Interviewer: The target is the probable GTP-binding protein EngB from Ferroacidibacillus organovorans.

Target sequence: MIIKAAEFLTSAVTKEQFPEADRPELAMVGRSNVGKSSLINRMLNRRRLARTSATPGKTQTLNFYDINQTFRLVDLPGYGYANVRKSIRSEFGPMIEGYLTDRETLVWVIQLIDIRHPPSALDCDVSAYLQSIFYERHVIAATKADKIARGAYARQQHVIRKDLHLEADHPIFLTSADSGYGIDALWEHVEGRLSKGQSDVGDLL

Starting minibinder: RRRRRRRRRRYRRRERRIKKQIKSVRKVLRDAREIWRYLKKNGASKRARKAVKKYAKSLRKKQYKLLMQLKKVRRLLAKL

Computed backbone of the complex, before any changes:
């Protein structure tokens, strides 16, 4: 993927603030502090475009970015922050749940997992939820790969697959925002369905 | 103790049963995926493709419930 233009479009706290559903969307989701903003910036070849929320709290926002004037990247709120809620309903309010279930142009959901640790119980809950909505369109990005030895990659990938109960062929990409490892492979997997003008939400079931 | 061992054995049997159910649902989902791709490749009607999508959605909901049941049983086992 060559990023020619990447611009912040808008923040939405209500469904009425969503931009027109006129192009494919790629959503990013993960626990707070998983490195989501850093990975977004590295994927978009930018330094400070995506920012960590300054105020963790009750108000959840979606941040929409226009990419190459052809698709959008959508940054979802981090889950499992210090004011910990213990269920999907308590982590994703009605606006976020509505986006995930009803957004016709949402093609991919990438769930970020810190490769240094086994998935949390909440990671497992979110993964099960996303699998139920997106099936083949749910992708795992294991972050911070530069923080572990390459000899540990296969073991940590196995832990993630086992703990999230993923099928053997479920896409898992090891990535590092710092080194750029795995970014091209992640783009190669998702980019083919991010073309403007597709009538269906991809050819996947 | 003896009562705790019986409970652990019961929950492990339930865990195995749920895992088998998940595997079964996933096999049917893979079959549905193959059918859907065949229908798209061969220009099947929108109605036929939509029916397969609706069926797959129901299977994904069943998988979700089973995954949540599995999590619950594993949590109970961890307490024993």
């Amino acid at each position: 993927m060559i990023i020619k233009a990447a611009e912040f479009l808008t923040s939405a706290v209500t469904k009425e603030q969503f931009p027109e559903a006129d192009r494919p969307e790629l959503a990013m989701v993960g626990r707070s502090n998983v490195g989501k903003s850093s990975l977004i910036n590295r994927m978009l070849n930018r330094r400070r475009l995506a920012r960590t929320s300054a105020t963790p709290g009750k108000t959840q926002t979606l941040n929409f970015y226009d990419i190459n004037q052809t698709f959008r990247l959508v940054d979802l709120p981090g889950y499992g922050y210090a004011n910990v809620r213990k269920s999907i309903r308590s982590e994703f309010g009605p606006m976020i749940e509505g986006y995930l279930t009803d957004r016709e142009t949402l093609v991919w959901v990438i769930q970020l997992i810190d490769i240094r640790h086994p998935p949390s119980a909440l990671d497992c809950d979110v993964s099960a939820y996303l699998q139920s909505i997106f099936y083949e369109r749910h992708v795992i990005a294991a972050t911070k790969a530069d923080k572990i030895a390459r000899g540990a990659y296969a073991r940590q990938q196995h832990v993630i697959r086992k703990d999230l109960h993923l099928e053997a062929d479920h896409p898992i990409f090891l990535t590092s925002a710092d080194s750029g490892y795995g970014i091209d492979a992640l783009w190669e997997h998702v980019e083919g369905r991010l073309s403007k003008g597709q009538s269906d939400v991809g050819d996947l079931l | 103790r003896r009562r705790r061992r019986r409970r652990r054995r019961r929950y492990r049997r339930r865990e195995r049963r749920i895992k088998k159910q998940i595997k079964s649902v996933r096999k049917v989902l893979r079959d549905a995926r193959e059918i859907w791709r065949y229908l798209k490749k061969n220009g099947a009607s929108k109605r036929a493709r939509k029916a397969v999508k609706k069926y797959a959605k129901s299977l994904r909901k069943k998988q979700y419930k089973l995954l949540m049941q599995l999590k619950k049983v594993r949590r109970l086992l961890a307490k024993l």

Designer: Every structure and binding outcome here is predicted, not measured.

Interviewer: The first trial pairs A56E with Y64F. What do those binder residues touch?

Designer: Both sit on helix 2, Ala56 against the target's Leu205 and Tyr64 against its Ala128, Tyr129 and Ser132. Predicted affinity falls sharply, and the binder has no reliable placement. Glutamate may suit the target's acidic tail poorly, but neither replacement is isolated.

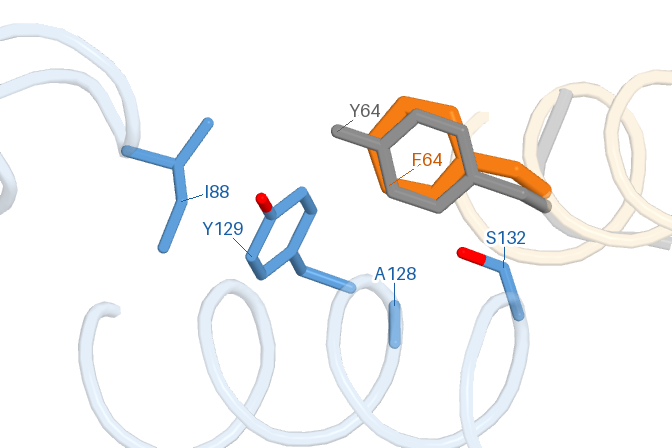
Y64F near target Ile88, Ala128, Tyr129 and Ser132, with the old side chain gray, the new one orange and target residues blue. Here and below, any dashes link polar atoms that lie close in one sampled model; the description keeps to bonds found in a majority of the models.

Interviewer: What about R30Y, on helix 1?

Designer: Arg30 forms a salt bridge with the target's Glu167. The replacement is predicted to be damaging, leaving the pose uncertain. Tyrosine cannot supply the positive charge, which probably explains the loss.

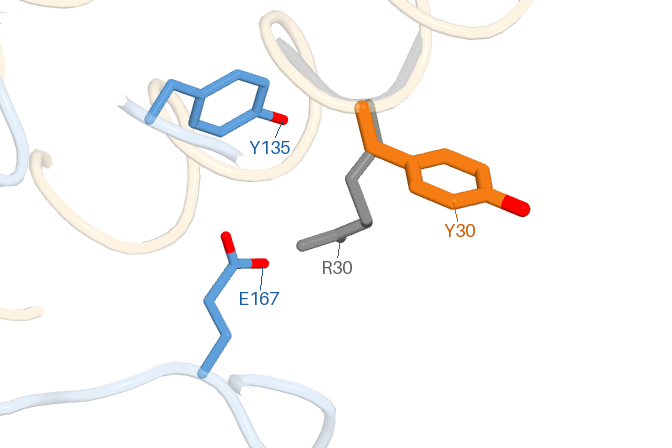
R30Y, overlaid on the earlier pose, near target Tyr135 and Glu167.

Interviewer: And R60I with L67F?

Designer: Arg60 hydrogen-bonds to the backbone of target Ser132 and rests against Tyr135, while Leu67 meets target Ala128 and His165. Predicted affinity falls steeply, with no dependable pose. Isoleucine's side chain cannot make that hydrogen bond, though either change could be responsible.

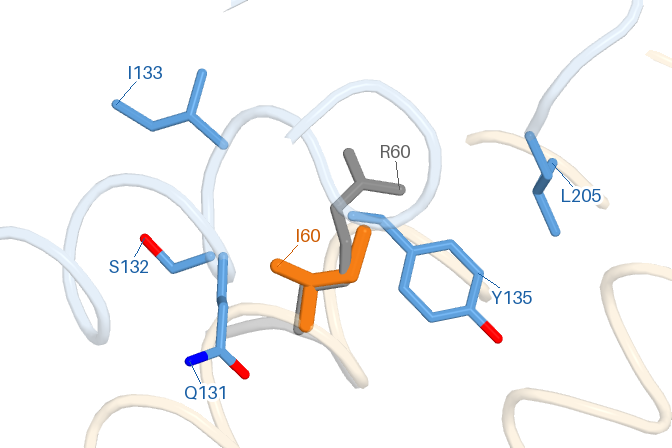
R60I, overlaid on the earlier pose, near target Ser132 and Tyr135.

Interviewer: Next come R26L, R30A and R37Q, all on helix 1.

Designer: Arg26 hydrogen-bonds to target Gln131 and the His165 backbone, and touches Glu167. Arg30 and Arg37 pair with the target's Glu167 and Glu136, respectively. The combination is predicted to be severely damaging, and no clear pose emerges. Removing so much positive charge opposite acidic loops is a plausible cause.

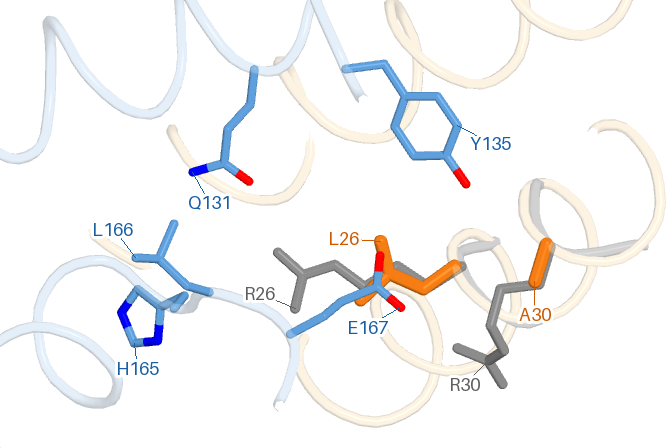
R26L and R30A, overlaid on the earlier pose, near target Gln131, His165 and Glu167.

Interviewer: Suppose K53V accompanies R60I and L67F.

Designer: Lys53, on helix 2, only grazes target Leu205; Arg60 and Leu67 hold the target's Ser132 and Ala128 region. Predicted affinity falls far below the incumbent's, and the placement is unresolved. Valine evidently fails to rescue the other replacements.

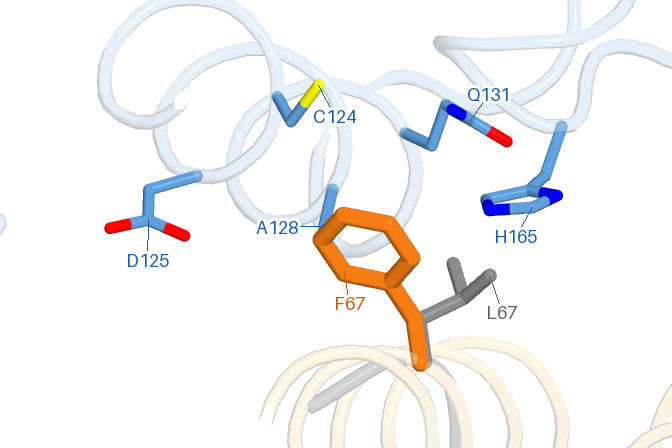
L67F, overlaid on the earlier pose, near target Ala128, Gln131 and His165.

Interviewer: What does L70A do alone?

Designer: Leu70, further along helix 2, leans on the target's His165. Shortening it is predicted to be damaging, and the pose becomes doubtful. Alanine is probably too small to cover the histidine ring.

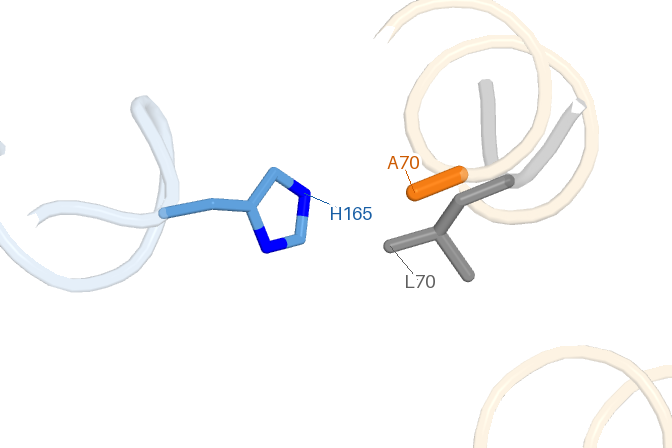
L70A beside target His165.

Interviewer: How about R26N with K71R?

Designer: Arg26 reaches target Gln131, His165 and Glu167, and Lys71 on helix 2 forms a salt bridge with target Asp125. Predicted affinity falls heavily, without a trustworthy pose. Asparagine may lack the reach, or arginine may fit poorly despite preserving the charge.

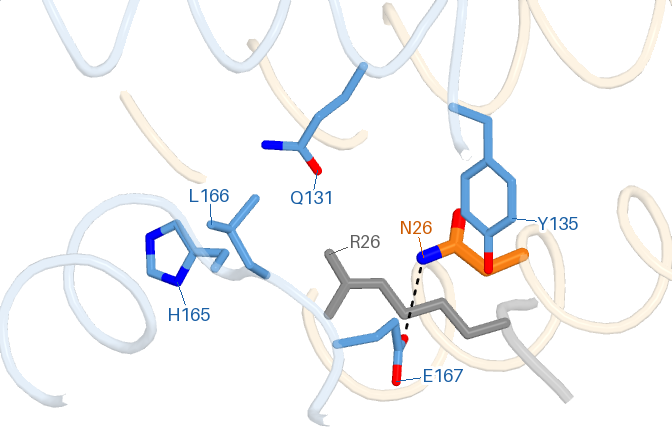
R26N near target Gln131, His165 and Glu167.

Interviewer: The next trial combines W36Y, R37Q and R60K.

Designer: Trp36, on helix 1, lies across the target's tail at Asp203, Leu204 and Leu205. Arg37 pairs with target Glu136, and Arg60 bonds to the Ser132 backbone. These replacements are predicted to be very damaging, with no settled pose. A smaller ring and the loss of arginine's broad hydrogen-bonding tip could both contribute.

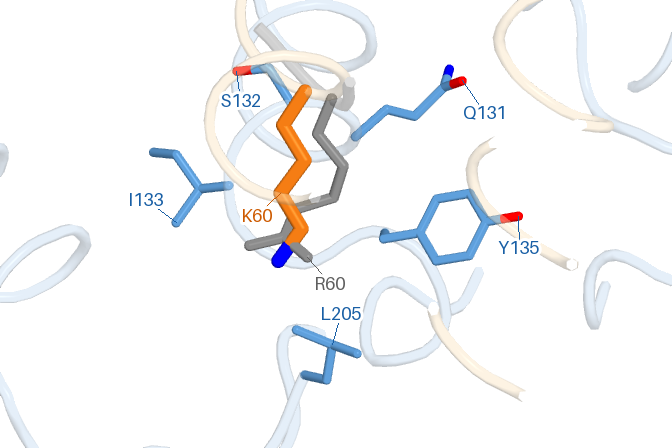
R60K near target Ser132 and Tyr135.

Interviewer: And R33Y, K53S and R60D?

Designer: Arg33, on helix 1, forms a salt bridge with target Glu136. Lys53 brushes target Leu205, and Arg60 meets Ser132 and Tyr135. Predicted affinity falls a long way, and the binder cannot be placed reliably. Trading positive charges for neutral or negative ones probably suits this acidic surface badly.

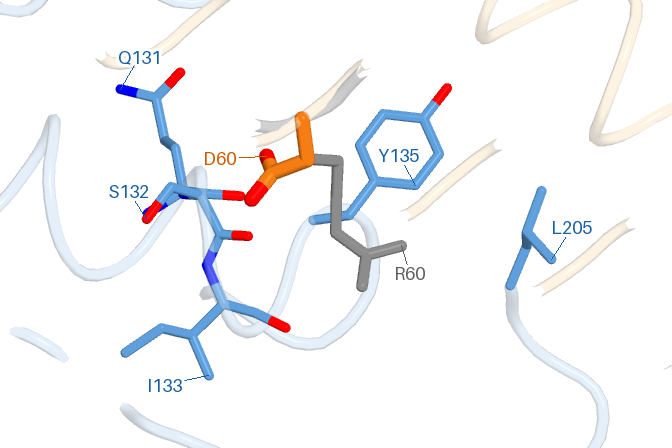
R60D, overlaid on the earlier pose, near target Ser132 and Tyr135.

Interviewer: What happens with Q63N?

Designer: Gln63, on helix 2, makes only glancing contact with target Gln131. The replacement is predicted to be strongly damaging, leaving no credible pose. That faint contact doesn't explain it, although asparagine generally favors helices less than glutamine does.

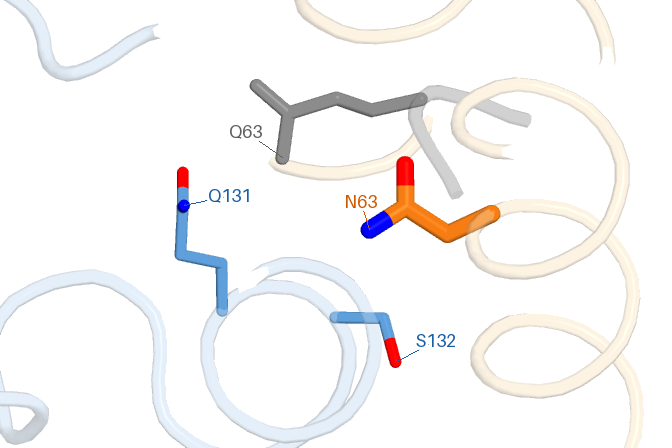
Q63N near target Gln131 and Ser132.

Interviewer: And Y64I by itself?

Designer: Tyr64 lies against the target helix bearing Ala128, Tyr129 and Ser132. Predicted affinity falls sharply, and the pose is indeterminate. A branched side chain probably cannot cover that surface as a flat ring does.

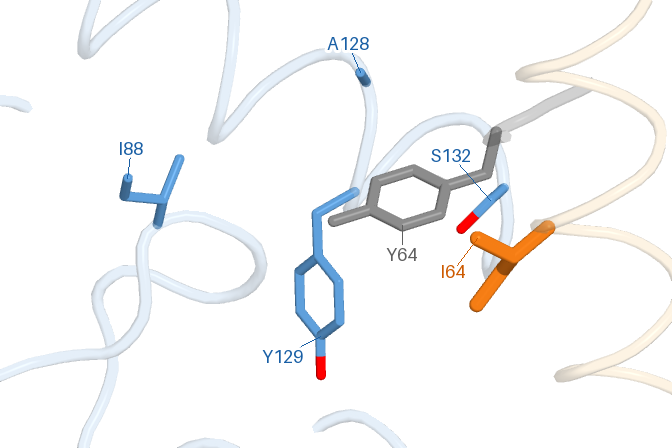
Y64I near target Ile88, Ala128, Tyr129 and Ser132.

Interviewer: Now take M68L with A78K.

Designer: Both are on helix 2. Met68 skims target Asp125 and Ala128, while Ala78 has no lasting contact. The pair is predicted to be advantageous and carries forward as the incumbent. Leu68 touches just as lightly, and Lys78 stays unengaged. Elsewhere, binder Arg49 gains a salt bridge to target Asp203, Lys53 bonds to the Leu204 backbone, and Lys71 meets Cys124. The benefit may be indirect, and neither replacement can be singled out.

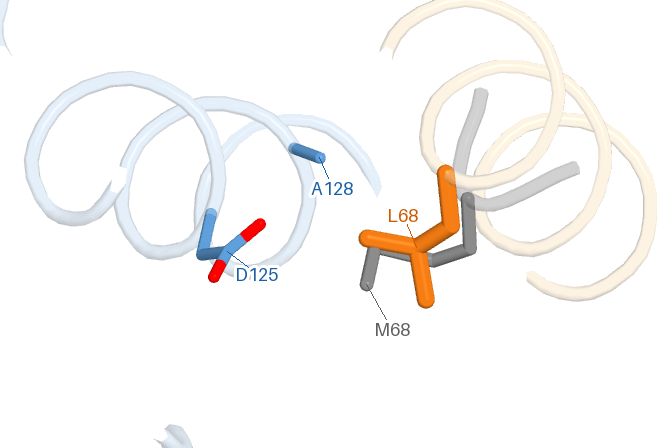
M68L near target Asp125 and Ala128.

Interviewer: From there, what about R49I with L67K?

Designer: Arg49, on helix 2, holds that bridge to target Asp203, and Leu67 contacts Ala128 and His165. Predicted affinity falls drastically, with no convincing pose. Losing the bridge, putting a charge into a packed site, or both could explain it.

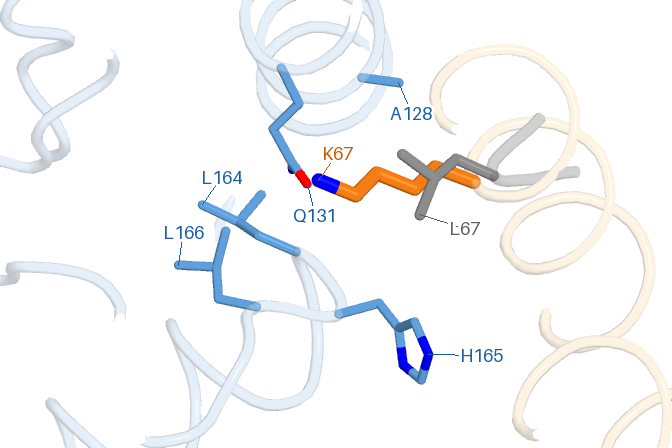
L67K, overlaid on the earlier pose, near target Ala128 and His165.

Interviewer: Then Y64F, L67F and K71N together?

Designer: Tyr64 covers target Ala128, Tyr129 and Ser132, Leu67 meets Ala128 and His165, and Lys71 touches Cys124 while pairing with Asp125. Predicted affinity rises greatly, making this the incumbent.

Phe64 keeps the old contacts and adds target Ile88, while Phe67 adds Gln131. Asn71 hydrogen-bonds to target Asp125, His165 and the Cys124 backbone. Binder Arg75 now bridges to Asp125, though binder Lys19 and Ile22 lose touch with His165. Fuller packing and the new polar network probably help, but the credit is shared. Both phenylalanines also appear in earlier unfavorable combinations, so a combined trial cannot settle the worth of each part.

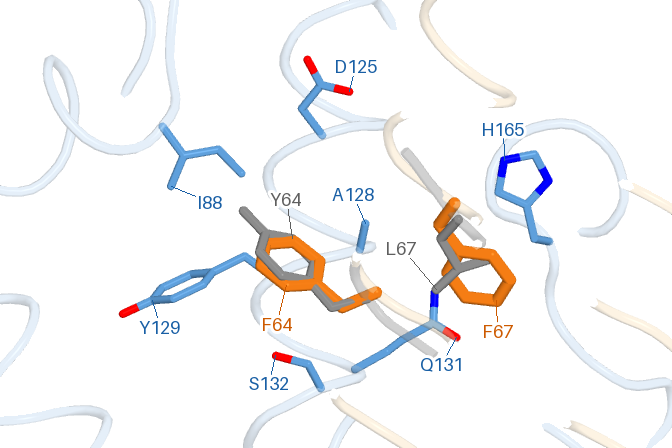
Y64F and L67F near target Ile88, Ala128, Tyr129, Gln131, Ser132 and His165.

Interviewer: How do R26Y and L68Q fare?

Designer: Arg26 bonds to the target's His165 backbone and touches Glu167, and Leu68 now rests on Asp125. The pair is predicted to be highly damaging. The binder shifts, with Tyr26 bonding to the target's Gln131 backbone and touching Tyr135, while Gln68 loses steady contact.

Binder Lys53 gains a bridge to target Glu104, and Arg60 meets Ile133. However, Leu29 leaves target Tyr135, Arg30 loses its Glu167 bridge, and Arg33 stops resting on Glu136 and nears the like-charged target Arg137. Dislodging helix 1 probably outweighs the gains.

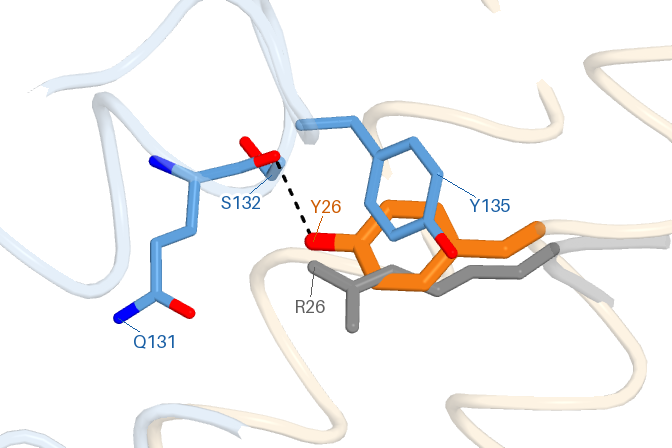
R26Y near target Gln131, Ser132 and Tyr135, with the old binder overlaid on the new pose.

Interviewer: And R37N?

Designer: Arg37 forms a salt bridge with target Glu136. Predicted affinity rises, and the replacement is kept. Asn37 makes no steady contact, so the contacts don't explain the gain. Binder Arg33 still pairs with Glu136, which may make Arg37 dispensable.

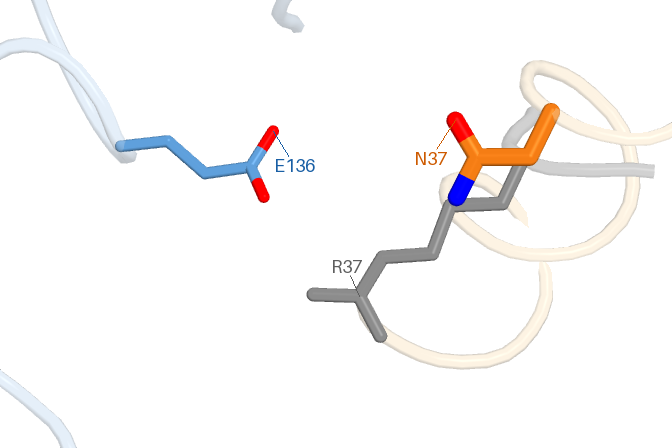
R37N near target Glu136.

Interviewer: Which design is best overall?

Designer: The one carrying R37N, Y64F, L67F, M68L, K71N and A78K. Its predicted affinity is far above the start's, and its interface is modelled with confidence.

Final sequence: RRRRRRRRRRYRRRERRIKKQIKSVRKVLRDAREIWNYLKKNGASKRARKAVKKYAKSLRKKQFKLFLQLNKVRRLLKKL

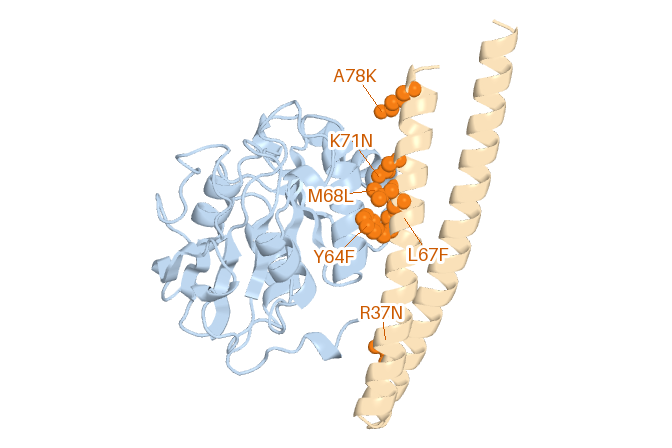
The final complex, with the target pale blue, the binder pale orange and side chains that differ from the start as orange spheres.

Interviewer: What does this target want from a binder?

Designer: On helix 2, the predictions favor aromatic rings at binder positions 64 and 67 around target Ala128, leucine at 70 against His165, and a short amide at 71 bonding to Cys124, Asp125 and His165. Arg60 and Arg74 supply hydrogen bonds to the target backbone, and Arg75 pairs with Asp125.

On helix 1, they favor arginines at 26, 30 and 33 facing the loops around target Glu167 and Glu136, with Leu29 on Tyr135 and Trp36 across the tail. Position 37 needs no charge.

They argue against isoleucine at 64, alanine at 70, asparagine at 63 and tyrosine at 30. Replacing Arg26 or Arg60 also looks risky, although that evidence comes only from combined replacements.